The target is Tail tubular protein A from Negativicutes, or possibly one domain of it.

Target sequence: MLGTLSELDAINIILSSVGNDLVNSLDDEVDVDIANAKNILELTSRNIQRKGWDFNTYRYTMYPDVYTKKILWDNRIIKFSSEDGNTYAKRGNYLYNMSNQTDEYDREVVLTAIMALDFEDLPDCFKSYIAARAAIDFQSRYFGDQQVSQDLQYNMQEAYQDIVQYDMDMGNYNMLNLTNVSSVLERS

Starting binder sequence: SEEDVEELIFAVFEENGFSIDVEDDKVYVYDEDGYLLISVPLKKFLKKSDEILEVLLESLREEEQQ

Structure prediction before any mutation:
């Protein structure tokens, strides 16, 4: 299927869920409807990605600046587990090692991390699910839960099954490449 | 109970504008905009909650001064 969903397409799906006019561009920063739709799309995208999927869970290596020895905090990180057992926090704009009480590093830091991708970089089935979920959530806020279309809810559930299947298929493929993602998703 | 103490600690963080997610014995603390600030095992979080809160509040003050 060649139907890749753009961010504009996703915003228009959200706007149409409550009967708002469609837009030709996302550049109008003062349009309240565009701003609200962008916000719910971004929040929905991060919430769905936050569960952690094969496509966005990987070993993330951070290198200190050669001069300052500090590592900038990366806001794309949604969850992580450190491989070295240290506790890391954001302090200012930098990675802070609470275990050693320092923000200076003489070597790289490796995290197993769940990373947020921009909407445009997501797998197509995730774009579809996120847009459908965001539209239903937007409609629910606008009209209340009892006003949400049953057809929209059914279509969202089918899209959910697609992303689960996609993740299972990708996970089977990537087992041959041996990644140590279990530490981020470990259940006990 | 220990669960009551845990809930009180979480409430202090939430009163300061943070969001807490607990999953698989790990604690994740997010700012008001939904960005991650810390990832830490639950037991360590409960033992060091005051120190963690201090660091996170200091981080918020630095952002406001930009």
């Amino acid at each position: 299927m060649l139907g890749t969903l753009s961010e504009l397409d996703a915003i228009n799906i959200i706007l149409s869920s409550v009967g708002n006019d469609l837009v030709n561009s996302l550049d109008d920063e003062v349009d309240v409807d565009i701003a609200n739709a962008k916000n719910i799309l971004e929040l929905t995208s991060r919430n769905i990605q936050r569960k952690g999927w094969d496509f966005n869970t990987y070993r993330y290596t951070m290198y200190p600046d050669v001069y300052t020895k500090k590592i900038l905090w990366d806001n794309r990180i949604i969850k992580f587990s450190s491989e070295d057992g240290n506790t890391y926090a954001k302090r200012g704009n930098y990675l802070y090692n609470m275990s050693n009480q320092t923000d200076e590093y003489d070597r790289e830091v490796v995290l197993t991390a769940i990373m947020a991708l921009d909407f445009e970089d997501l797998p197509d089935c995730f774009k579809s699910y996120i847009a459908a979920r965001a539209a239903i959530d937007f409609q629910s806020r606008y009209f209340g839960d009892q006003q949400v279309s049953q057809d929209l809810q059914y279509n969202m559930q089918e899209a959910y099954q697609d992303i689960v299947q996609y993740d299972m298929d990708m996970g089977n493929y990537n087992m041959l490449n041996l990644t140590n993602v279990s530490s981020v998703l470990e259940r006990s | 109970s220990e669960e009551d103490v845990e809930e009180l600690i979480f409430a202090v963080f939430e009163e300061n504008g943070f969001s807490i997610d607990v999953e698989d014995d790990k604690v994740y603390v997010y700012d008001e905009d939904g960005y991650l600030l810390i990832s830490v095992p639950l037991k360590k979080f409960l033992k060091k909650s005051d120190e963690i809160l201090e660091v996170l509040l200091e981080s918020l003050r630095e952002e406001e001064q930009q």

All structures and binding outcomes described here were computed, and none was measured in an experiment.

The first candidate carried S39G, a mutation predicted to be unfavorable for binding the target. S39, in the binder's third strand, had rested against target F80 and formed a hydrogen bond to its backbone. Glycine lost that bond and only grazed target F80, T87 and Y88. Removing the side chain probably left a small gap, and glycine's flexibility may also have made the strand less steady. The starting sequence remained the best design so far.

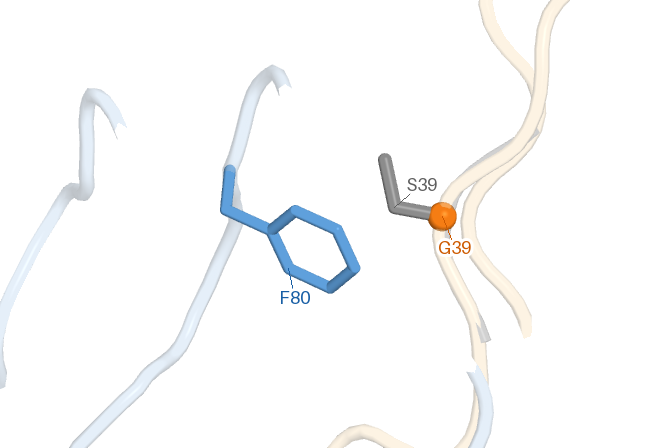
S39G is shown beside target F80, with the old side chain in gray, the new one in orange and the target's residues in blue. Each close-up shows one of several predicted models, with close polar atoms joined by dashes; the discussion ignores those that don't recur across predictions.

Together, D21M, S39N and E63L rendered the binder far less sticky toward the target in the prediction. D21, in the first strand, had formed salt bridges with target R50 and K79, whereas methionine merely lay against R50. In the second helix, leucine at position 63 gave up a salt bridge with target K90 for contact with G92. N39 kept both the hydrogen bond and the packing at target F80, and new hydrogen bonds joined binder E51 and Q66 to target Q101 and N93. The lost charge pairs or the larger side chain at position 39 could have been responsible, but their effects could not be separated. None of these mutations was kept.

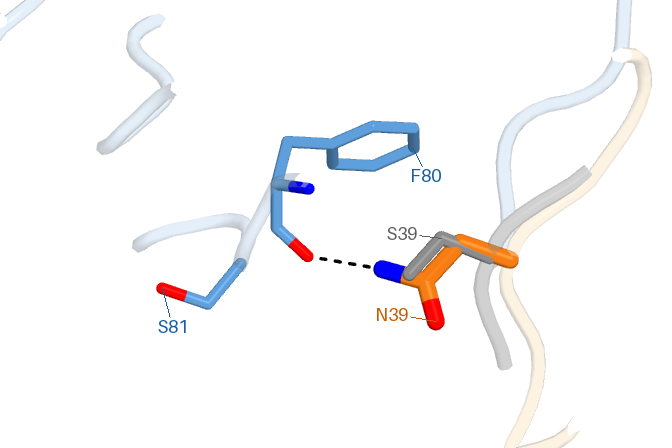
S39N is shown with target F80 and S81.

In the model, G34D appeared to leave the binder no better or worse at binding. The loop glycine had hardly reached target R46. Aspartate formed a salt bridge with target R50 and, through its backbone, a hydrogen bond to R46, while binder E51 and Q66 again found target Q101 and N93. An acid is a natural partner for these arginines, yet the added contacts brought no clear benefit, perhaps because pairing charges means giving up their contacts with water. G34 was retained.

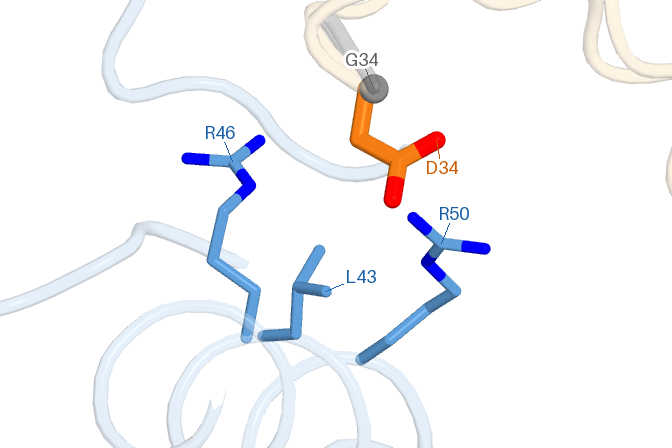
G34D is shown with target L43, R46 and R50.

The next candidate, K26M, was predicted to be favorable for binding. Lysine at this position in the second strand had only brushed target S81 and V184, and methionine made similarly faint contact with F80. These contacts did not explain the gain. One possibility is that an uncharged side chain was easier to accommodate on a strand that passed close to the positive charge of target K79. This candidate became the best design so far, and M26 was carried forward.

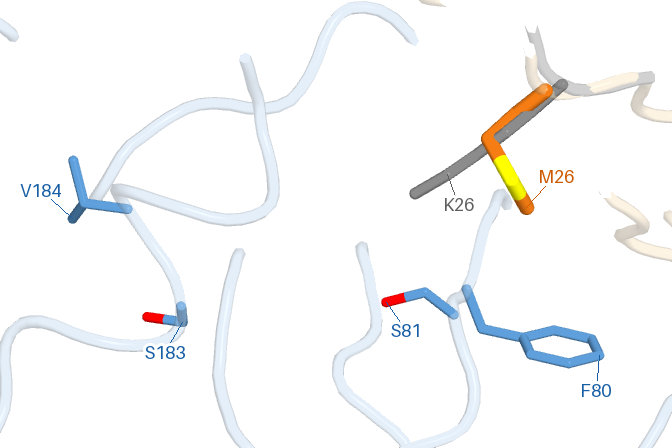
K26M is shown with target F80, S81, S183 and V184.

Adding D21Y, S39F and L56V made the binder far less sticky by prediction. No reliable bound arrangement emerged, so the new side chains could not be assigned contacts. Tyrosine removed the charge with which D21 had engaged target R50 and K79, and phenylalanine put a large ring where serine had fitted against target F80. Valine shortened a residue in the second helix that had lightly touched target A89 and K90. Crowding at position 39 was a plausible cause, though any of the mutations could have contributed. The K26M design stayed in place.

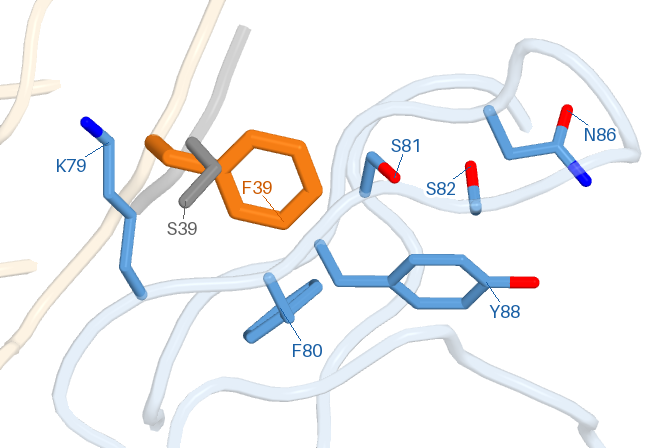
S39F is shown with target K79, F80, S81, S82, N86 and Y88.

With M26W, Y30E and S39W, the modelled binder appeared much worse at binding, and its position on the target was again uncertain. Y30, in the second strand, had lain against target R50 and I78 and hydrogen-bonded to the backbone of I78. Glutamate has neither the ring nor the reach of tyrosine and was unlikely to reproduce that arrangement. The tryptophans, meanwhile, added considerable bulk at positions that both lay near target F80. The loss could not be traced to a single mutation, and the candidate was set aside.

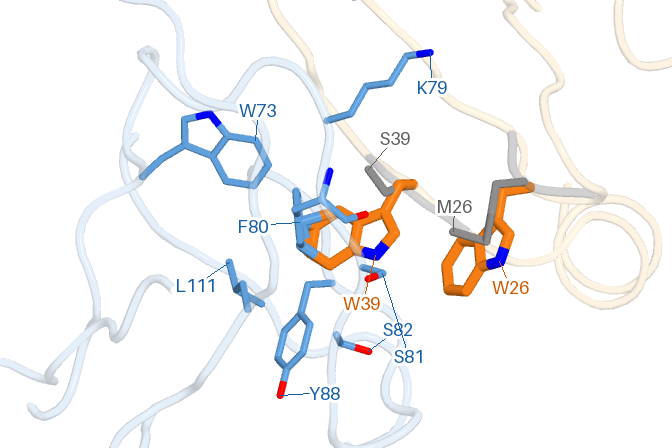
S39W and M26W are shown with target W73, K79, F80, S81, S82, Y88 and L111.

S39A, tested alone, had essentially no predicted effect on binding. Alanine could not make serine's hydrogen bond to the backbone of target F80, but its methyl group still sat against that residue. The comparison with glycine was informative: both lacked the hydroxyl, yet only glycine lost the packing and fared worse. A small side chain filling the space therefore seemed to matter more than the hydrogen bond, and alanine may also have kept the strand firmer. With no gain from the exchange, S39 stayed.

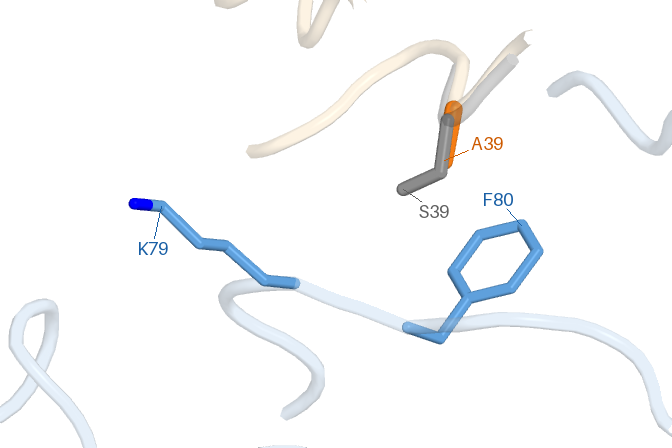
S39A is shown with target K79 and F80.

In the prediction, D24S rendered the binder neither more nor less sticky. The position lies in the loop between the binder's first and second strands, and in the best design so far its aspartate had no persistent contact with the target. Serine had none either. The negative charge there was apparently dispensable, and the mutation was not adopted.

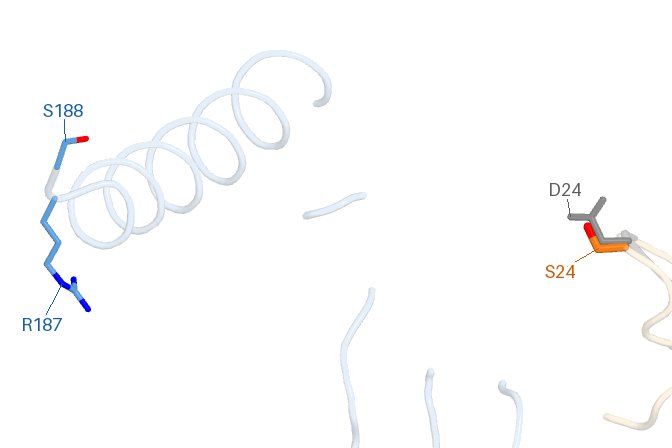
D24S is shown with target R187 and S188.

The combination of L37Q, I38T and E62L appeared to leave the binder better at binding in the model. In the third strand, Q37 lost leucine's packing against target K90 but preserved the hydrogen bond between their backbones, which needs no particular side chain. I38 had lain against target T87 and A89. Threonine kept the contact with A89 and added a hydrogen bond to the backbone of target Y88. Like isoleucine, it branches close to the backbone and suits a strand, but it also offers a hydroxyl.

In the second helix, E62 had only skimmed target R91 and G92, whereas leucine settled against both, and neighboring binder E63 also gained contact with G92. Elsewhere, binder L36 lost its backbone hydrogen bond to target W73, and binder E51 lost contact with target M98. The new hydrogen bond and closer helix packing may have outweighed the losses, although no mutation could be credited individually. All three joined M26 in the new best design so far.

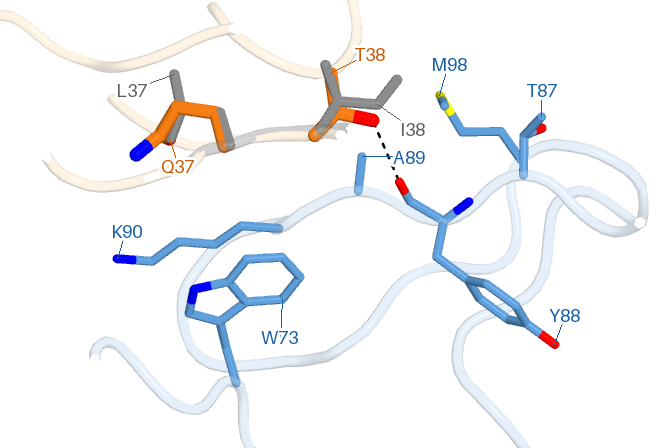
I38T and L37Q are shown with target W73, T87, Y88, A89, K90 and M98.

K48M was predicted to be strongly unfavorable for binding. K48, in the second helix, had made no lasting contact with the target, yet with methionine there the binder could no longer be placed with confidence. The interface contacts offered no explanation. The lysine may have supported the binder's own fold or charge balance, but this was conjecture. K48 was retained.

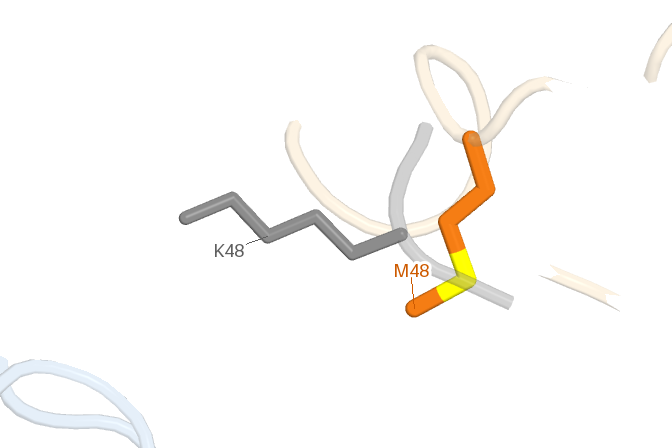
K48M is shown with no target residue close enough to be drawn.

Y35D left the binder about as sticky toward the target as before, by prediction. The loop tyrosine had rested against target R46 and N75. Aspartate replaced this packing with a salt bridge to R46, and the backbone of binder G34 gained a hydrogen bond to the same arginine. Arginine can pair with either an aromatic ring or a carboxylate, and here the options seemed about equivalent. Y35 remained.

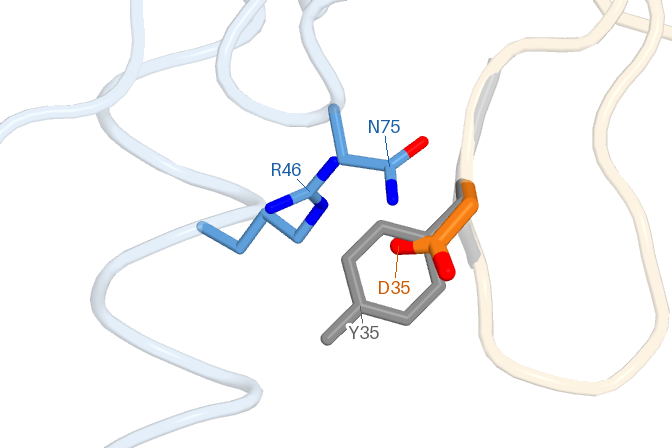
Y35D is shown with target R46 and N75.

In the model, D21E, Y35D and Q65L together appeared to make the binder no better or worse at binding. In the best design so far, D21 formed a salt bridge only with target K79, and the longer glutamate reached R50 as well. D35 again traded packing for a salt bridge with target R46. Position 65, at the end of the second helix, had no stable target contact as glutamine or leucine. As with G34D, further charge pairing with these arginines brought no evident advantage, and the candidate was not carried forward.

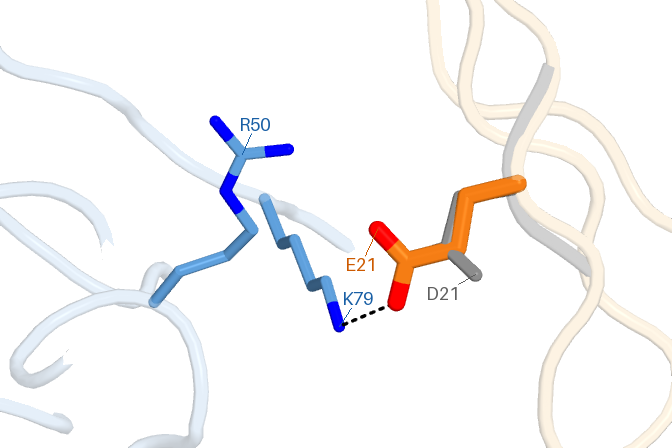
D21E is shown with target R50 and K79.

On its own, S39R was computed to be highly unfavorable, and it yielded no dependable model of the complex. Serine's close fit against target F80 had been exchanged for a long, positively charged side chain near target K79. Crowding, repulsion or both were likely causes. Because nothing else had changed, this result showed that position 39 alone could disrupt the predicted interface. S39 was kept.

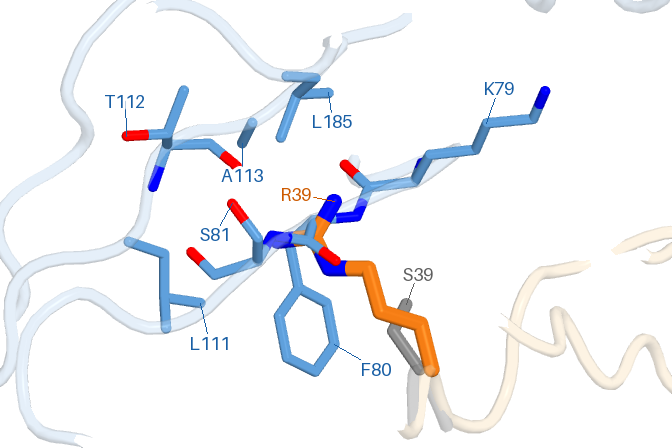
The S39R variant is laid onto the earlier design's pose, with target K79, F80, S81, L111, T112, A113 and L185.

D21Q, S39N and V55W rendered the binder much less sticky in the prediction. Neutral Q21 lost the salt bridge with target K79 and scarcely reached R50, while N39 again preserved serine's contacts with target F80. In the second helix, tryptophan kept valine's contact with target Y96 and extended to R91, and binder S59 gained a backbone hydrogen bond to target G92. However, binder Y30 no longer packed against target I78, binder I52 left target M98, and binder E58 lost its salt bridge with target R91.

The added bulk may have shifted the binder on its site. Both candidates containing S39N had also removed the acid at position 21, so the harm could not be assigned to either change. The best design so far was unchanged.

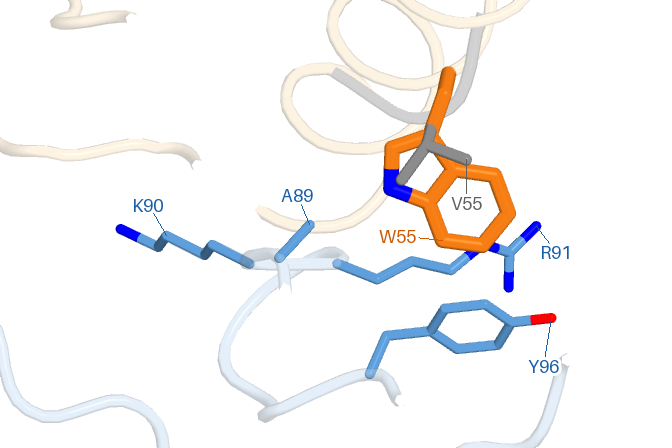
V55W is shown with target A89, K90, R91 and Y96.

With T38V, S39G and L56F, the binder appeared far worse at binding in the model. Valine resembles threonine in shape but lacks its hydroxyl, and V38 lost both the hydrogen bond to target Y88 and the packing against A89. G39 made only glancing contact with target F80 and Y88, and F56 found no steady partner where leucine had brushed target A89 and K90. Binder L36 also lost contact with target K79. New hydrogen bonds from binder Y28 to target F80 and from binder G34 to target R46 evidently did not compensate. Glycine had already been harmful alone, and loosening the adjacent strand position may have deepened the loss. The candidate was discarded.

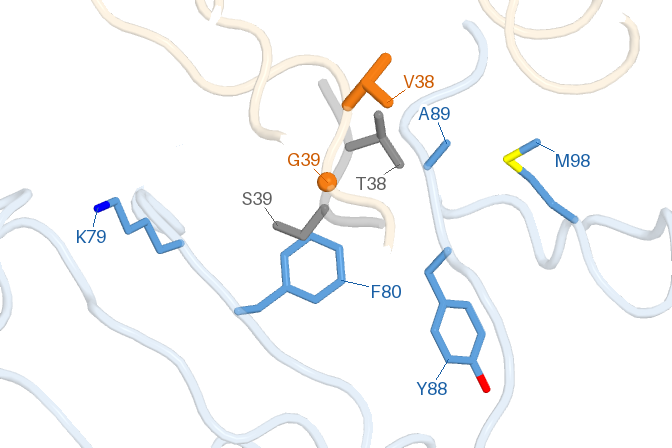
S39G and T38V are shown with target K79, F80, Y88, A89 and M98.

The best design overall carried K26M, L37Q, I38T and E62L. It was predicted to bind better than the starting design, and its interface was modelled with confidence.

Final binder sequence: SEEDVEELIFAVFEENGFSIDVEDDMVYVYDEDGYLQTSVPLKKFLKKSDEILEVLLESLRLEEQQ

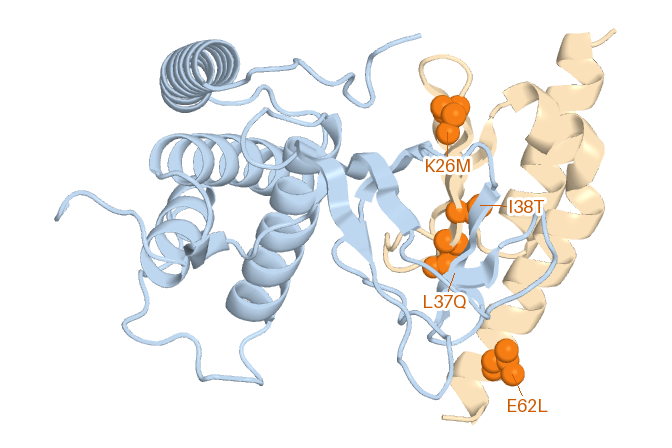
The whole final complex is shown with the target in pale blue, the binder in pale orange and the side chains that differ from the start as orange spheres.

For this target, the predictions favor a binder whose third strand and preceding loop fit closely against the target strands spanning I78 to F80 and T87 to R91. Binder L36 supplies hydrophobic contact with target W73 and I77 through F80, and position 37 offers its backbone to target K90. Threonine at position 38 combines packing on target A89 with a hydrogen bond to Y88. Position 39, against target F80, has the clearest requirement: a small side chain, either serine or alanine. Glycine and arginine each weakened predicted binding, and every candidate with asparagine, phenylalanine or tryptophan there fared far worse, although always alongside other mutations.

Around this center, the favored design keeps acids at binder positions 21 and 23 for target K79, Y28 against that same lysine, and Y30 against target R50 and I78. Methionine is preferred to lysine at position 26, and either tyrosine or aspartate serves at position 35 beside target R46. Along the second helix, moderately sized hydrophobic residues I52, V55 and L62 cover target M98, Y96 and the R91–G92 turn, while binder S59 hydrogen-bonds to the target backbone and E58 and E63 pair with target R91 and K90. The predictions give little reason to add salt bridges to target R46 or R50. They suggest caution over removing the acid at position 21 or adding large rings at positions 55 and 56, though these changes were seen only in combinations, and they disfavor methionine in place of binder K48 despite that lysine's lack of steady target contact.